Scientist: The target is the polymerase beta nucleotidyltransferase domain-containing protein from Candidatus Hydrothermota bacterium: MTNDEIIKEIVERLKKVPEVKKIIVFGSRARGDYSEESDIDLLVIGDFEGKIVWRRYHLLLNLIDLHEKIDIDIFPLREDELIELVDSGSSFWKEVIHSGSVVYGT

The starting nanobody, numbered sequentially, is: QVQLQESGGGLVQAGGSLRLSCAASGTTSSIALSGWYRQAPGKEREFVATIFDNGYTSYADSVKGRFTISRDNAKNTVYLQMNSLKPEDTAVYYCAVIFLSDPKYVYWGQGTQVTVSS

Co-folded model of the target and the binder:
């Protein structure tokens, strides 16, 4: 599968999860300097409840067959949580917002 | 040895109800996250419902208002009550369970067939 095909498949599956509002690809897949074995890094913005670890599994269970082939790192945050991380001075999350590619939502 | 035993599937007429069960044995750990997924012939496995350790529930839009996920922590059992069944609900239903003691490992049931006739 091409990078575009894999990302499209991820979007088609995750958009069926009602909490999911926006999906941002970042890291090597967004920059274009990836191999077929590179991780897929996803910031998923949505109306999530509960601990981040369980949000991650709630989403990842939709992608298990893909995850067996390619590591998929999911960061499932509410918008207010992302804003707080950026406002606290996180250079990592500032970079994700700056260079990430929105693949679903507005 | 952790084992998941799914039950409650079968053939039902449209408008009917079924209750699926997924009973975990072989562990004393509590369930951290559990859910139901389904796969119709020629389609990808799709999300149906999830229940979190704090009781929060999430449902696919296609089943919201008709299906209810629940659990009995004392029995380490997850349920899916399916009401107002439609032919498009026809699929193999799989439960998935993550335990607090080893949250990196996902246990899947073998699947149970649900067939909704018109």
């Amino acid at each position: 599968m091409t990078n575009d095909e894999i990302i499209k498949e991820i979007v088609e599956r995750l958009k069926k999860v009602p909490e999911v509002k926006k999906i941002i690809v970042f890291g090597s897949r967004a920059r274009g300097d990836y191999s077929e074995e590179s991780d897929i890094d996803l910031l998923v913005i949505g109306d999530f409840e509960g601990k981040i670890v369980w949000r991650r599994y709630h989403l990842l269970l939709n992608l298990i067959d893909l995850h067996e082939k390619i590591d998929i790192d999911i960061f499932p945050l509410r918008e207010d949580e992302l804003i707080e991380l950026v406002d606290s001075g996180s250079s990592f999350w500032k970079e994700v917002i700056h260079s990430g590619s929105v693949v679903y939502g507005t | 040895q952790v084992q998941l035993q799914e039950s409650g599937g079968g053939l039902v007429q449209a408008g009917g109800s079924l209750r699926l069960s997924c009973a975990a044995s072989g562990t004393t750990s509590s369930i951290a996250l559990s859910g139901w997924y389904r796969q119709a012939p020629g389609k990808e496995r799709e999300f149906v419902a999830t229940i979190f350790d704090n009781g929060y529930t999430s449902y696919a839009d296609s089943v919201k208002g008709r299906f209810t996920i629940s659990r009995d922590n004392a029995k380490n059992t997850v349920y899916l009550q399916m009401n107002s069944l439609k032919p498009e609900d026809t699929a193999v239903y799989y439960c998935a369970v993550i335990f607090l003691s080893d949250p990196k490992y996902v246990y899947w049931g073998q699947g149970t067939q649900v067939t909704v006739s018109s």

Colleague: Every structure and outcome here is a computer prediction, with nothing measured in a lab.

Scientist: The first candidate is F52Y in the binder's CDR2, where phenylalanine rests against the target's W54, R55 and H58. What happens?

Colleague: Predicted affinity falls sharply, and the binder has no reliable placement. Tyrosine adds only a hydroxyl, so this site may have little room for an extra polar group.

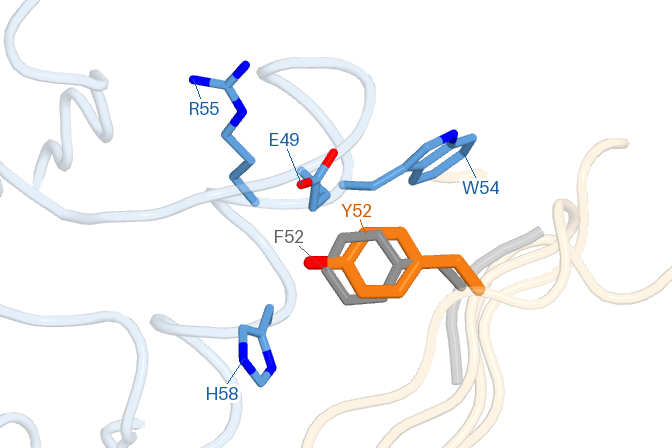
F52Y beside target E49, W54, R55 and H58, with the old side chain gray, the new one orange and target residues blue. Dashes in these pictures mark polar contacts in a single prediction; the text goes by what most predictions agree on, which may be fewer bonds.

Scientist: What about A32L, Y56N and Y59N together? In CDR1, A32 touches the target's W54. In CDR2, Y56 hydrogen-bonds to target E19 and lies against E19 and E49, while Y59 grazes target P18.

Colleague: That comes out far behind in the prediction, with the binding position uncertain. Losing the ring at 56 could matter, as could crowding at 32, but the effects can't be separated.

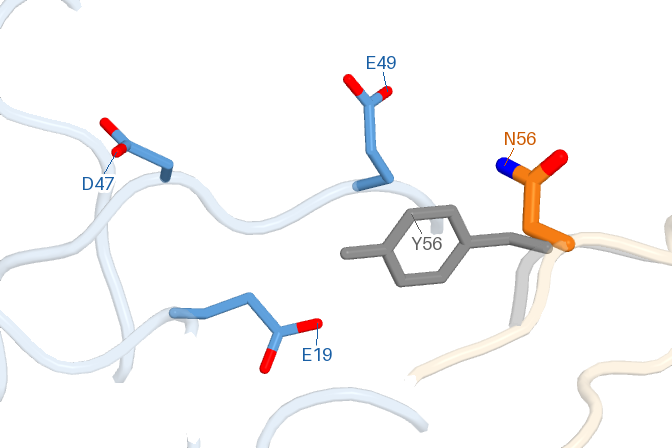
Y56N laid onto the earlier design's pose, near target E19, D47 and E49.

Scientist: Suppose those residues become A32V and Y56F, along with S58K in CDR2, where serine hydrogen-bonds to the target's E19?

Colleague: Predicted affinity drops steeply, and no convincing complex forms. Both hydroxyls near E19 are gone, a plausible cost, though no single mutation can be blamed.

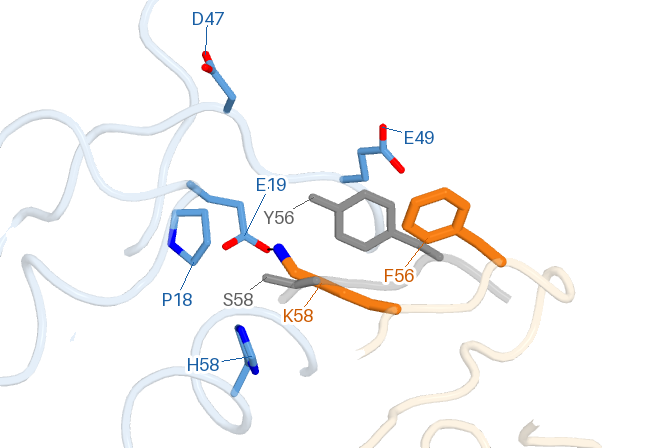
S58K and Y56F near target P18, E19, D47, E49 and H58.

Scientist: In CDR3, I98 leans on the target's Y57. How does I98V fare?

Colleague: It comes out behind in the prediction. Valine still reaches Y57, but with one carbon fewer it probably fills the space less well.

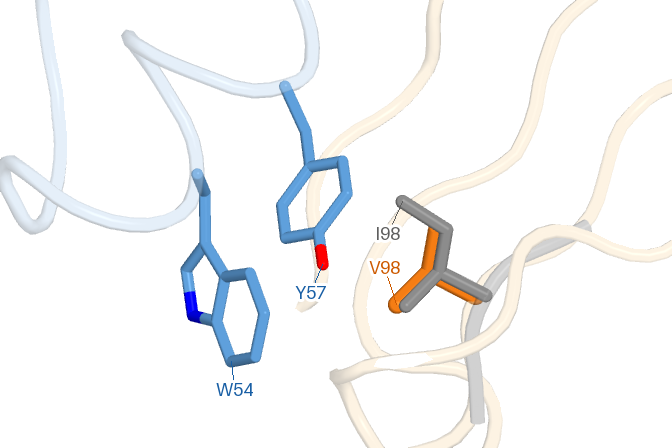
I98V with target W54 and Y57.

Scientist: And P103V? That CDR3 proline sits against the target's W54, and its backbone hydrogen-bonds to target Y57.

Colleague: Predicted affinity rises, making this the best design so far. Valine keeps both contacts, so they don't explain the gain. Its branched shape or freer backbone may suit the loop better.

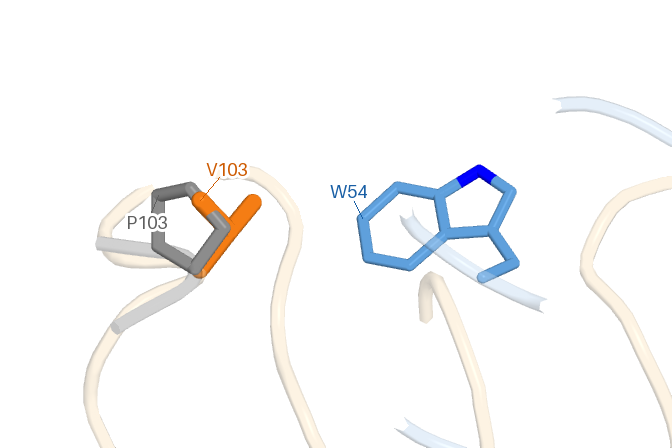
P103V beside target W54.

Scientist: With V103 carried forward, what does S58D do to the serine's hydrogen bond with target E19?

Colleague: The candidate lands far behind in the prediction, without a trustworthy pose. Aspartate normally can't donate that bond, and its negative charge would likely repel the glutamate.

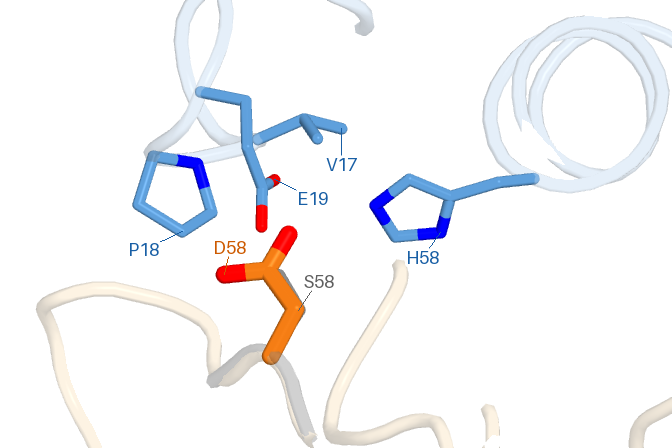
S58D laid onto the earlier design's pose, near target V17, P18, E19 and H58.

Scientist: What about V103T, where valine touches the target's W54 and bonds through its backbone to target Y57?

Colleague: Predicted affinity is about unchanged, and V103 stays. Threonine makes the same contacts and has a similar outline, suggesting that shape matters more here than being fully nonpolar.

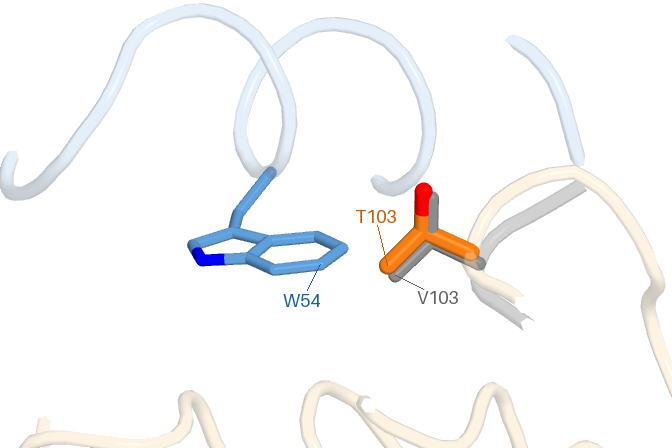
V103T beside target W54.

Scientist: How does S58N do, putting an amide in place of the hydroxyl that bonds to target E19?

Colleague: There is a large fall in predicted affinity, and the docking becomes uncertain. Asparagine is neutral and can donate hydrogen bonds, so the site seems to demand a particular size and geometry too.

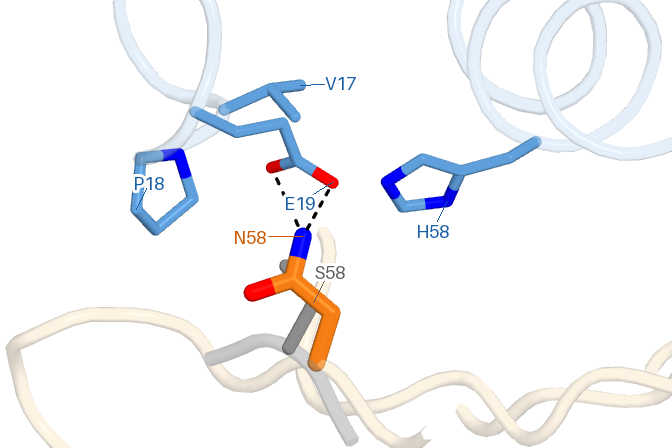
S58N near target V17, P18, E19 and H58.

Scientist: Take A96N, I98V and L100A, all in CDR3. A96 brushes the target's L61, I98 meets its Y57, and L100 lightly touches its W54.

Colleague: Together they come out far behind in the prediction, with no dependable arrangement. I98V already costs something alone. Trimming another nonpolar side chain and putting an amide beside L61 may add to that.

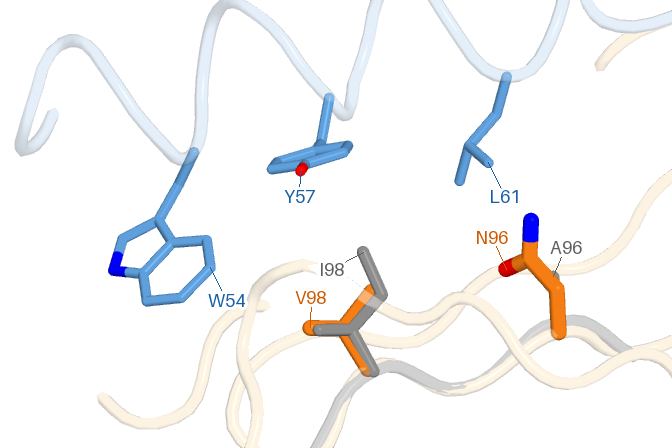
I98V and A96N laid onto the earlier design's pose, near target W54, Y57 and L61.

Scientist: And S58G, Y59Q and I98M? The old residues bond to target E19, skim target P18 and press on target Y57, respectively.

Colleague: Predicted affinity falls a long way, and the model can't place the binder with confidence. Glycine has no side chain to offer E19, although the other mutations could contribute.

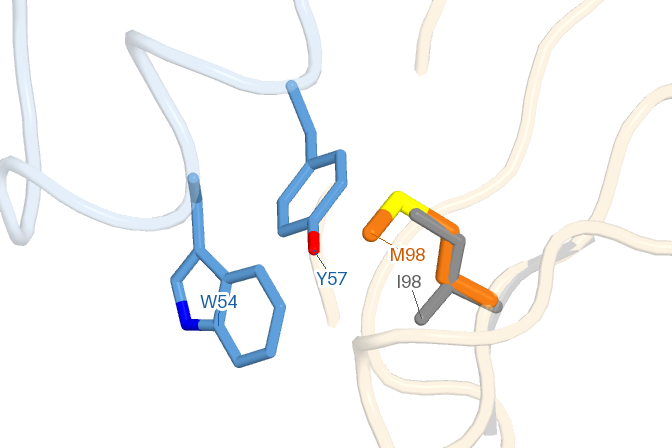
I98M laid onto the earlier design's pose, near target W54 and Y57.

Scientist: What of L33P, F52M and S58V? L33 in CDR1 contacts the target's W54 and Y57, F52 lies on its W54 and H58, and S58 bonds to its E19.

Colleague: This candidate also ends far behind in the prediction, its pose unresolved. Proline may distort CDR1, methionine lacks a flat ring, and valine lacks a hydroxyl. Any of them could be responsible.

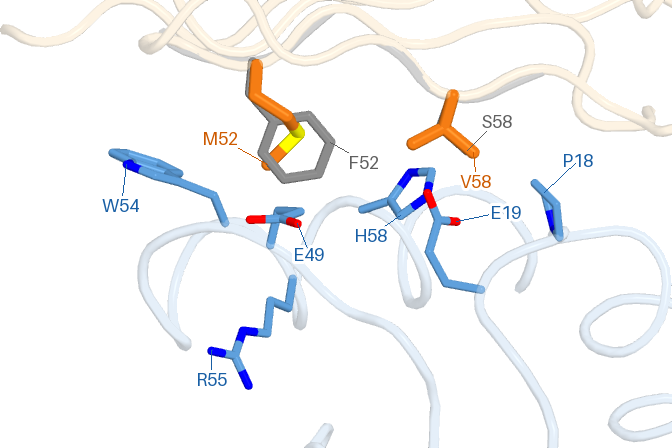
F52M and S58V laid onto the earlier design's pose, near target E19, W54, R55 and H58.

Scientist: K104 in CDR3 makes only slight contact with the target's Y57. What does K104P give?

Colleague: It comes out ahead in the prediction and becomes the best design so far. The binder's P104 and V103 now both nestle against Y57, though V103 loses its backbone hydrogen bond there. Proline probably offers the aromatic ring a compact nonpolar surface, and may stiffen the loop.

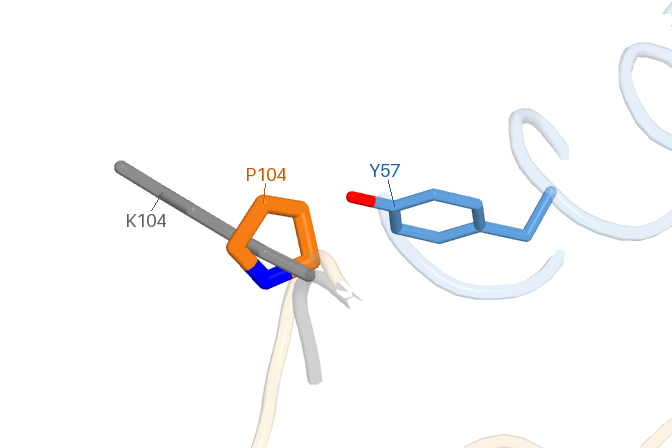
K104P beside target Y57.

Scientist: Keeping V103 and P104, what if A32G, F52Y and I98V come together? A32 touches target W54, F52 touches W54 and H58, and I98 touches Y57.

Colleague: The prediction is roughly level, so none is kept. G32 hardly reaches W54, while Y52 adds target G50 and V98 adds W54. The binder's L33 and S58 gain contacts with target H58, and P104 gains a backbone bond to Y57, but Y56 stops resting on E19. Gains and losses may cancel.

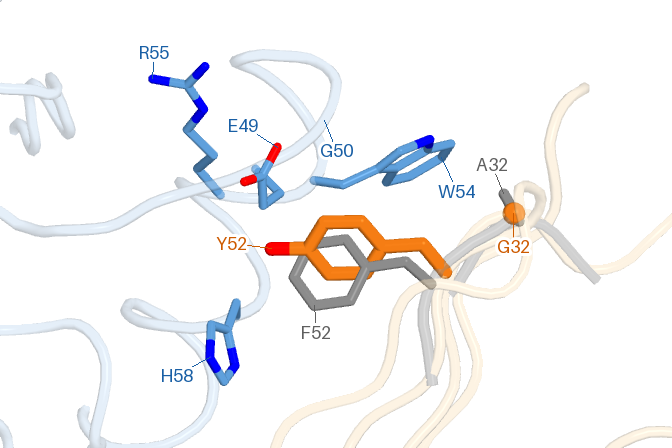
F52Y and A32G near target E49, G50, W54, R55 and H58.

Scientist: Then what about F52Y alone in the best design so far, where phenylalanine still covers target W54 and H58?

Colleague: Predicted affinity falls heavily. Tyrosine keeps both contacts, but the binder's neighboring D53 loses its hydrogen bond to W54. The hydroxyl may disturb the local fit unless A32G, I98V or both make room for it.

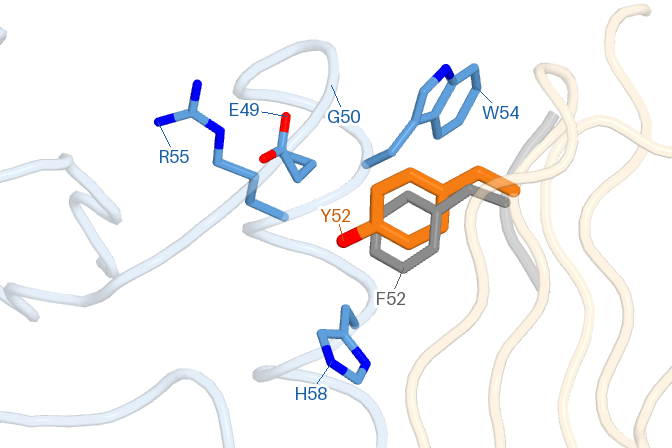
F52Y near target E49, G50, W54, R55 and H58.

Scientist: D53, in CDR2, both lies against the target's W54 and hydrogen-bonds to it. How does D53H turn out?

Colleague: It falls behind in the prediction. Histidine holds no lasting contact with the target, and a new contact between binder L33 and target H58 doesn't compensate. Aspartate is probably the better acceptor for tryptophan's ring NH.

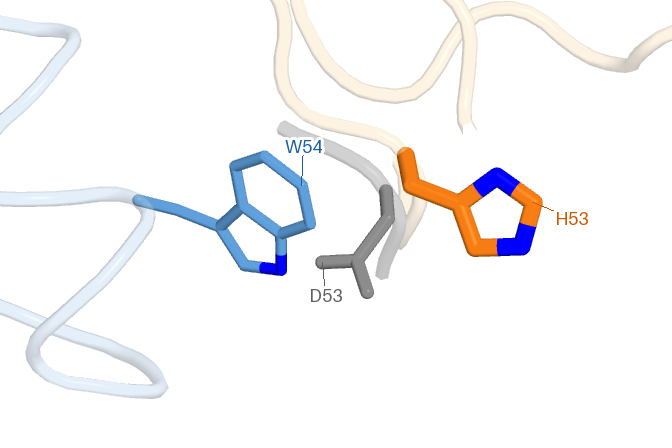
D53H beside target W54.

Scientist: And S58R, which puts a positive charge where serine bonds to the target's E19?

Colleague: Predicted affinity is much lower. Arginine does touch E19 and form a salt bridge, but the binder's Y56 loses both its hydrogen bond and its packing there. The long side chain seems to disrupt more than it supplies.

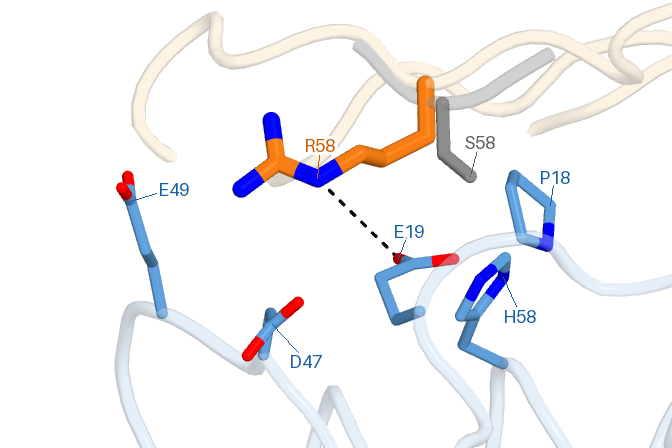
S58R near target P18, E19, D47, E49 and H58.

Scientist: What about S58A, simply removing the hydroxyl that bonds to target E19?

Colleague: That trails by a wide margin in the prediction. Alanine only grazes target E19 and H58, though binder L33 picks up H58. Since alanine adds no bulk, this points to the hydroxyl itself as important.

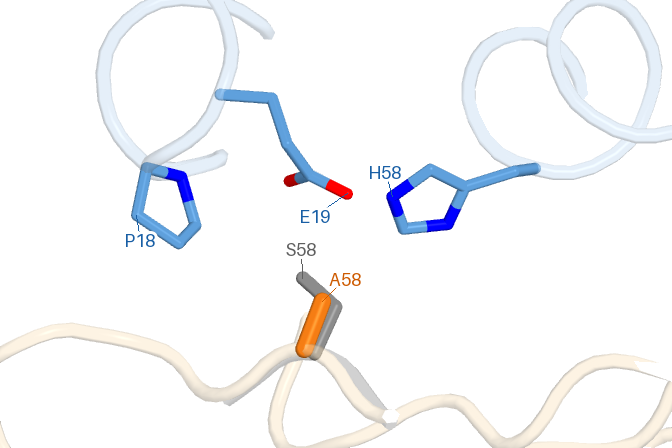
S58A near target P18, E19 and H58.

Scientist: Consider T50L, Y56R and Y59D in CDR2. T50 touches and hydrogen-bonds to target H58, Y56 bonds to E19 and lies on E19 and E49, and Y59 brushes P18.

Colleague: Predicted affinity falls sharply. L50 still touches H58 but can't hydrogen-bond to it. R56 leaves E19 for E49, making a salt bridge and a bond to its backbone, while D59 remains marginal at P18. The lost hydrogen bonds may outweigh the new ones, though the mutations can't be judged separately.

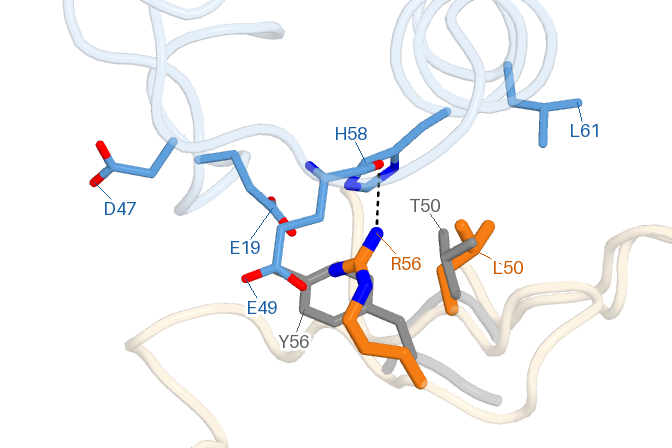
Y56R and T50L near target E19, D47, E49, H58 and L61.

Scientist: How about A32G, S34A and V106I? A32 touches target W54, S34 in CDR1 has no stable target contact, and V106 in CDR3 rests on target L61.

Colleague: This candidate comes out ahead in the prediction, and all three are kept. I106 spans the target's Y57, L61 and I64, while G32 scarcely meets W54 and A34 stays off the target.

Elsewhere, binder F52 regains target R55, D53 forms a salt bridge with target K51, and S58 bonds to target H58. In the framework, E44 no longer sits near the like-charged target E9, and F47 leaves target P18. Fuller nonpolar coverage by isoleucine is a plausible reason for the gain, but no candidate isolates it.

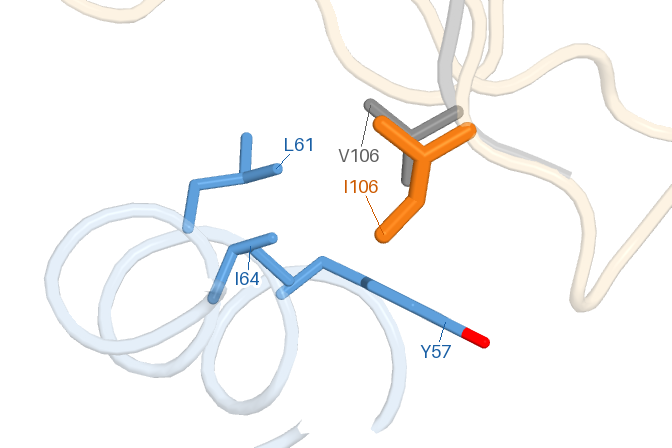
V106I with target Y57, L61 and I64.

Scientist: Which design is best overall?

Colleague: The one carrying A32G, S34A, P103V, K104P and V106I. It is far ahead of the start in the prediction, with a confidently modelled interface: QVQLQESGGGLVQAGGSLRLSCAASGTTSSIGLAGWYRQAPGKEREFVATIFDNGYTSYADSVKGRFTISRDNAKNTVYLQMNSLKPEDTAVYYCAVIFLSDVPYIYWGQGTQVTVSS

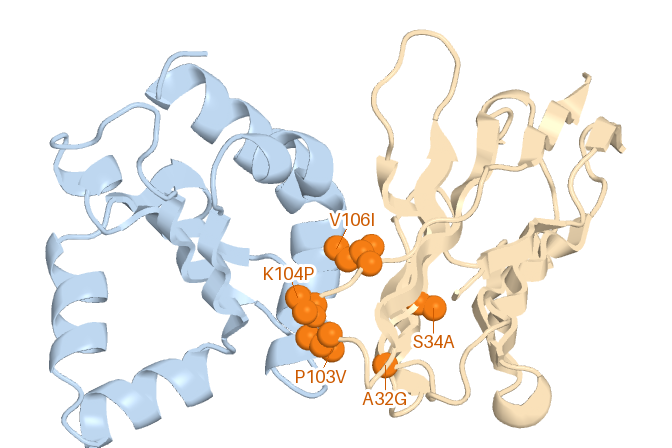
The whole final complex, target pale blue and binder pale orange, with side chains that differ from the start as orange spheres.

Scientist: So what does this target want from a binder?

Colleague: The predictions favor nonpolar coverage of the target's helical W54, Y57, L61 and I64. The binder supplies it through L33, A96, I98, L100, V103 and I106, helped by framework Y37 and W108. They favor a branched residue at 103, with valine and threonine about equal, and proline over lysine at 104.

In CDR2, they favor keeping phenylalanine at 52 against the target's W54, R55 and H58, and aspartate at 53 for its W54 and K51. Above all, they favor serine at 58, whose small hydroxyl bonds to target E19 and H58. Binder T50 and Y56 add hydrogen bonds to H58 and E19, respectively, though neither is changed alone.

The predictions argue against replacing S58, introducing Y52 or shortening I98 without other changes, and trading the hydrogen bonds at E19 for an arginine salt bridge.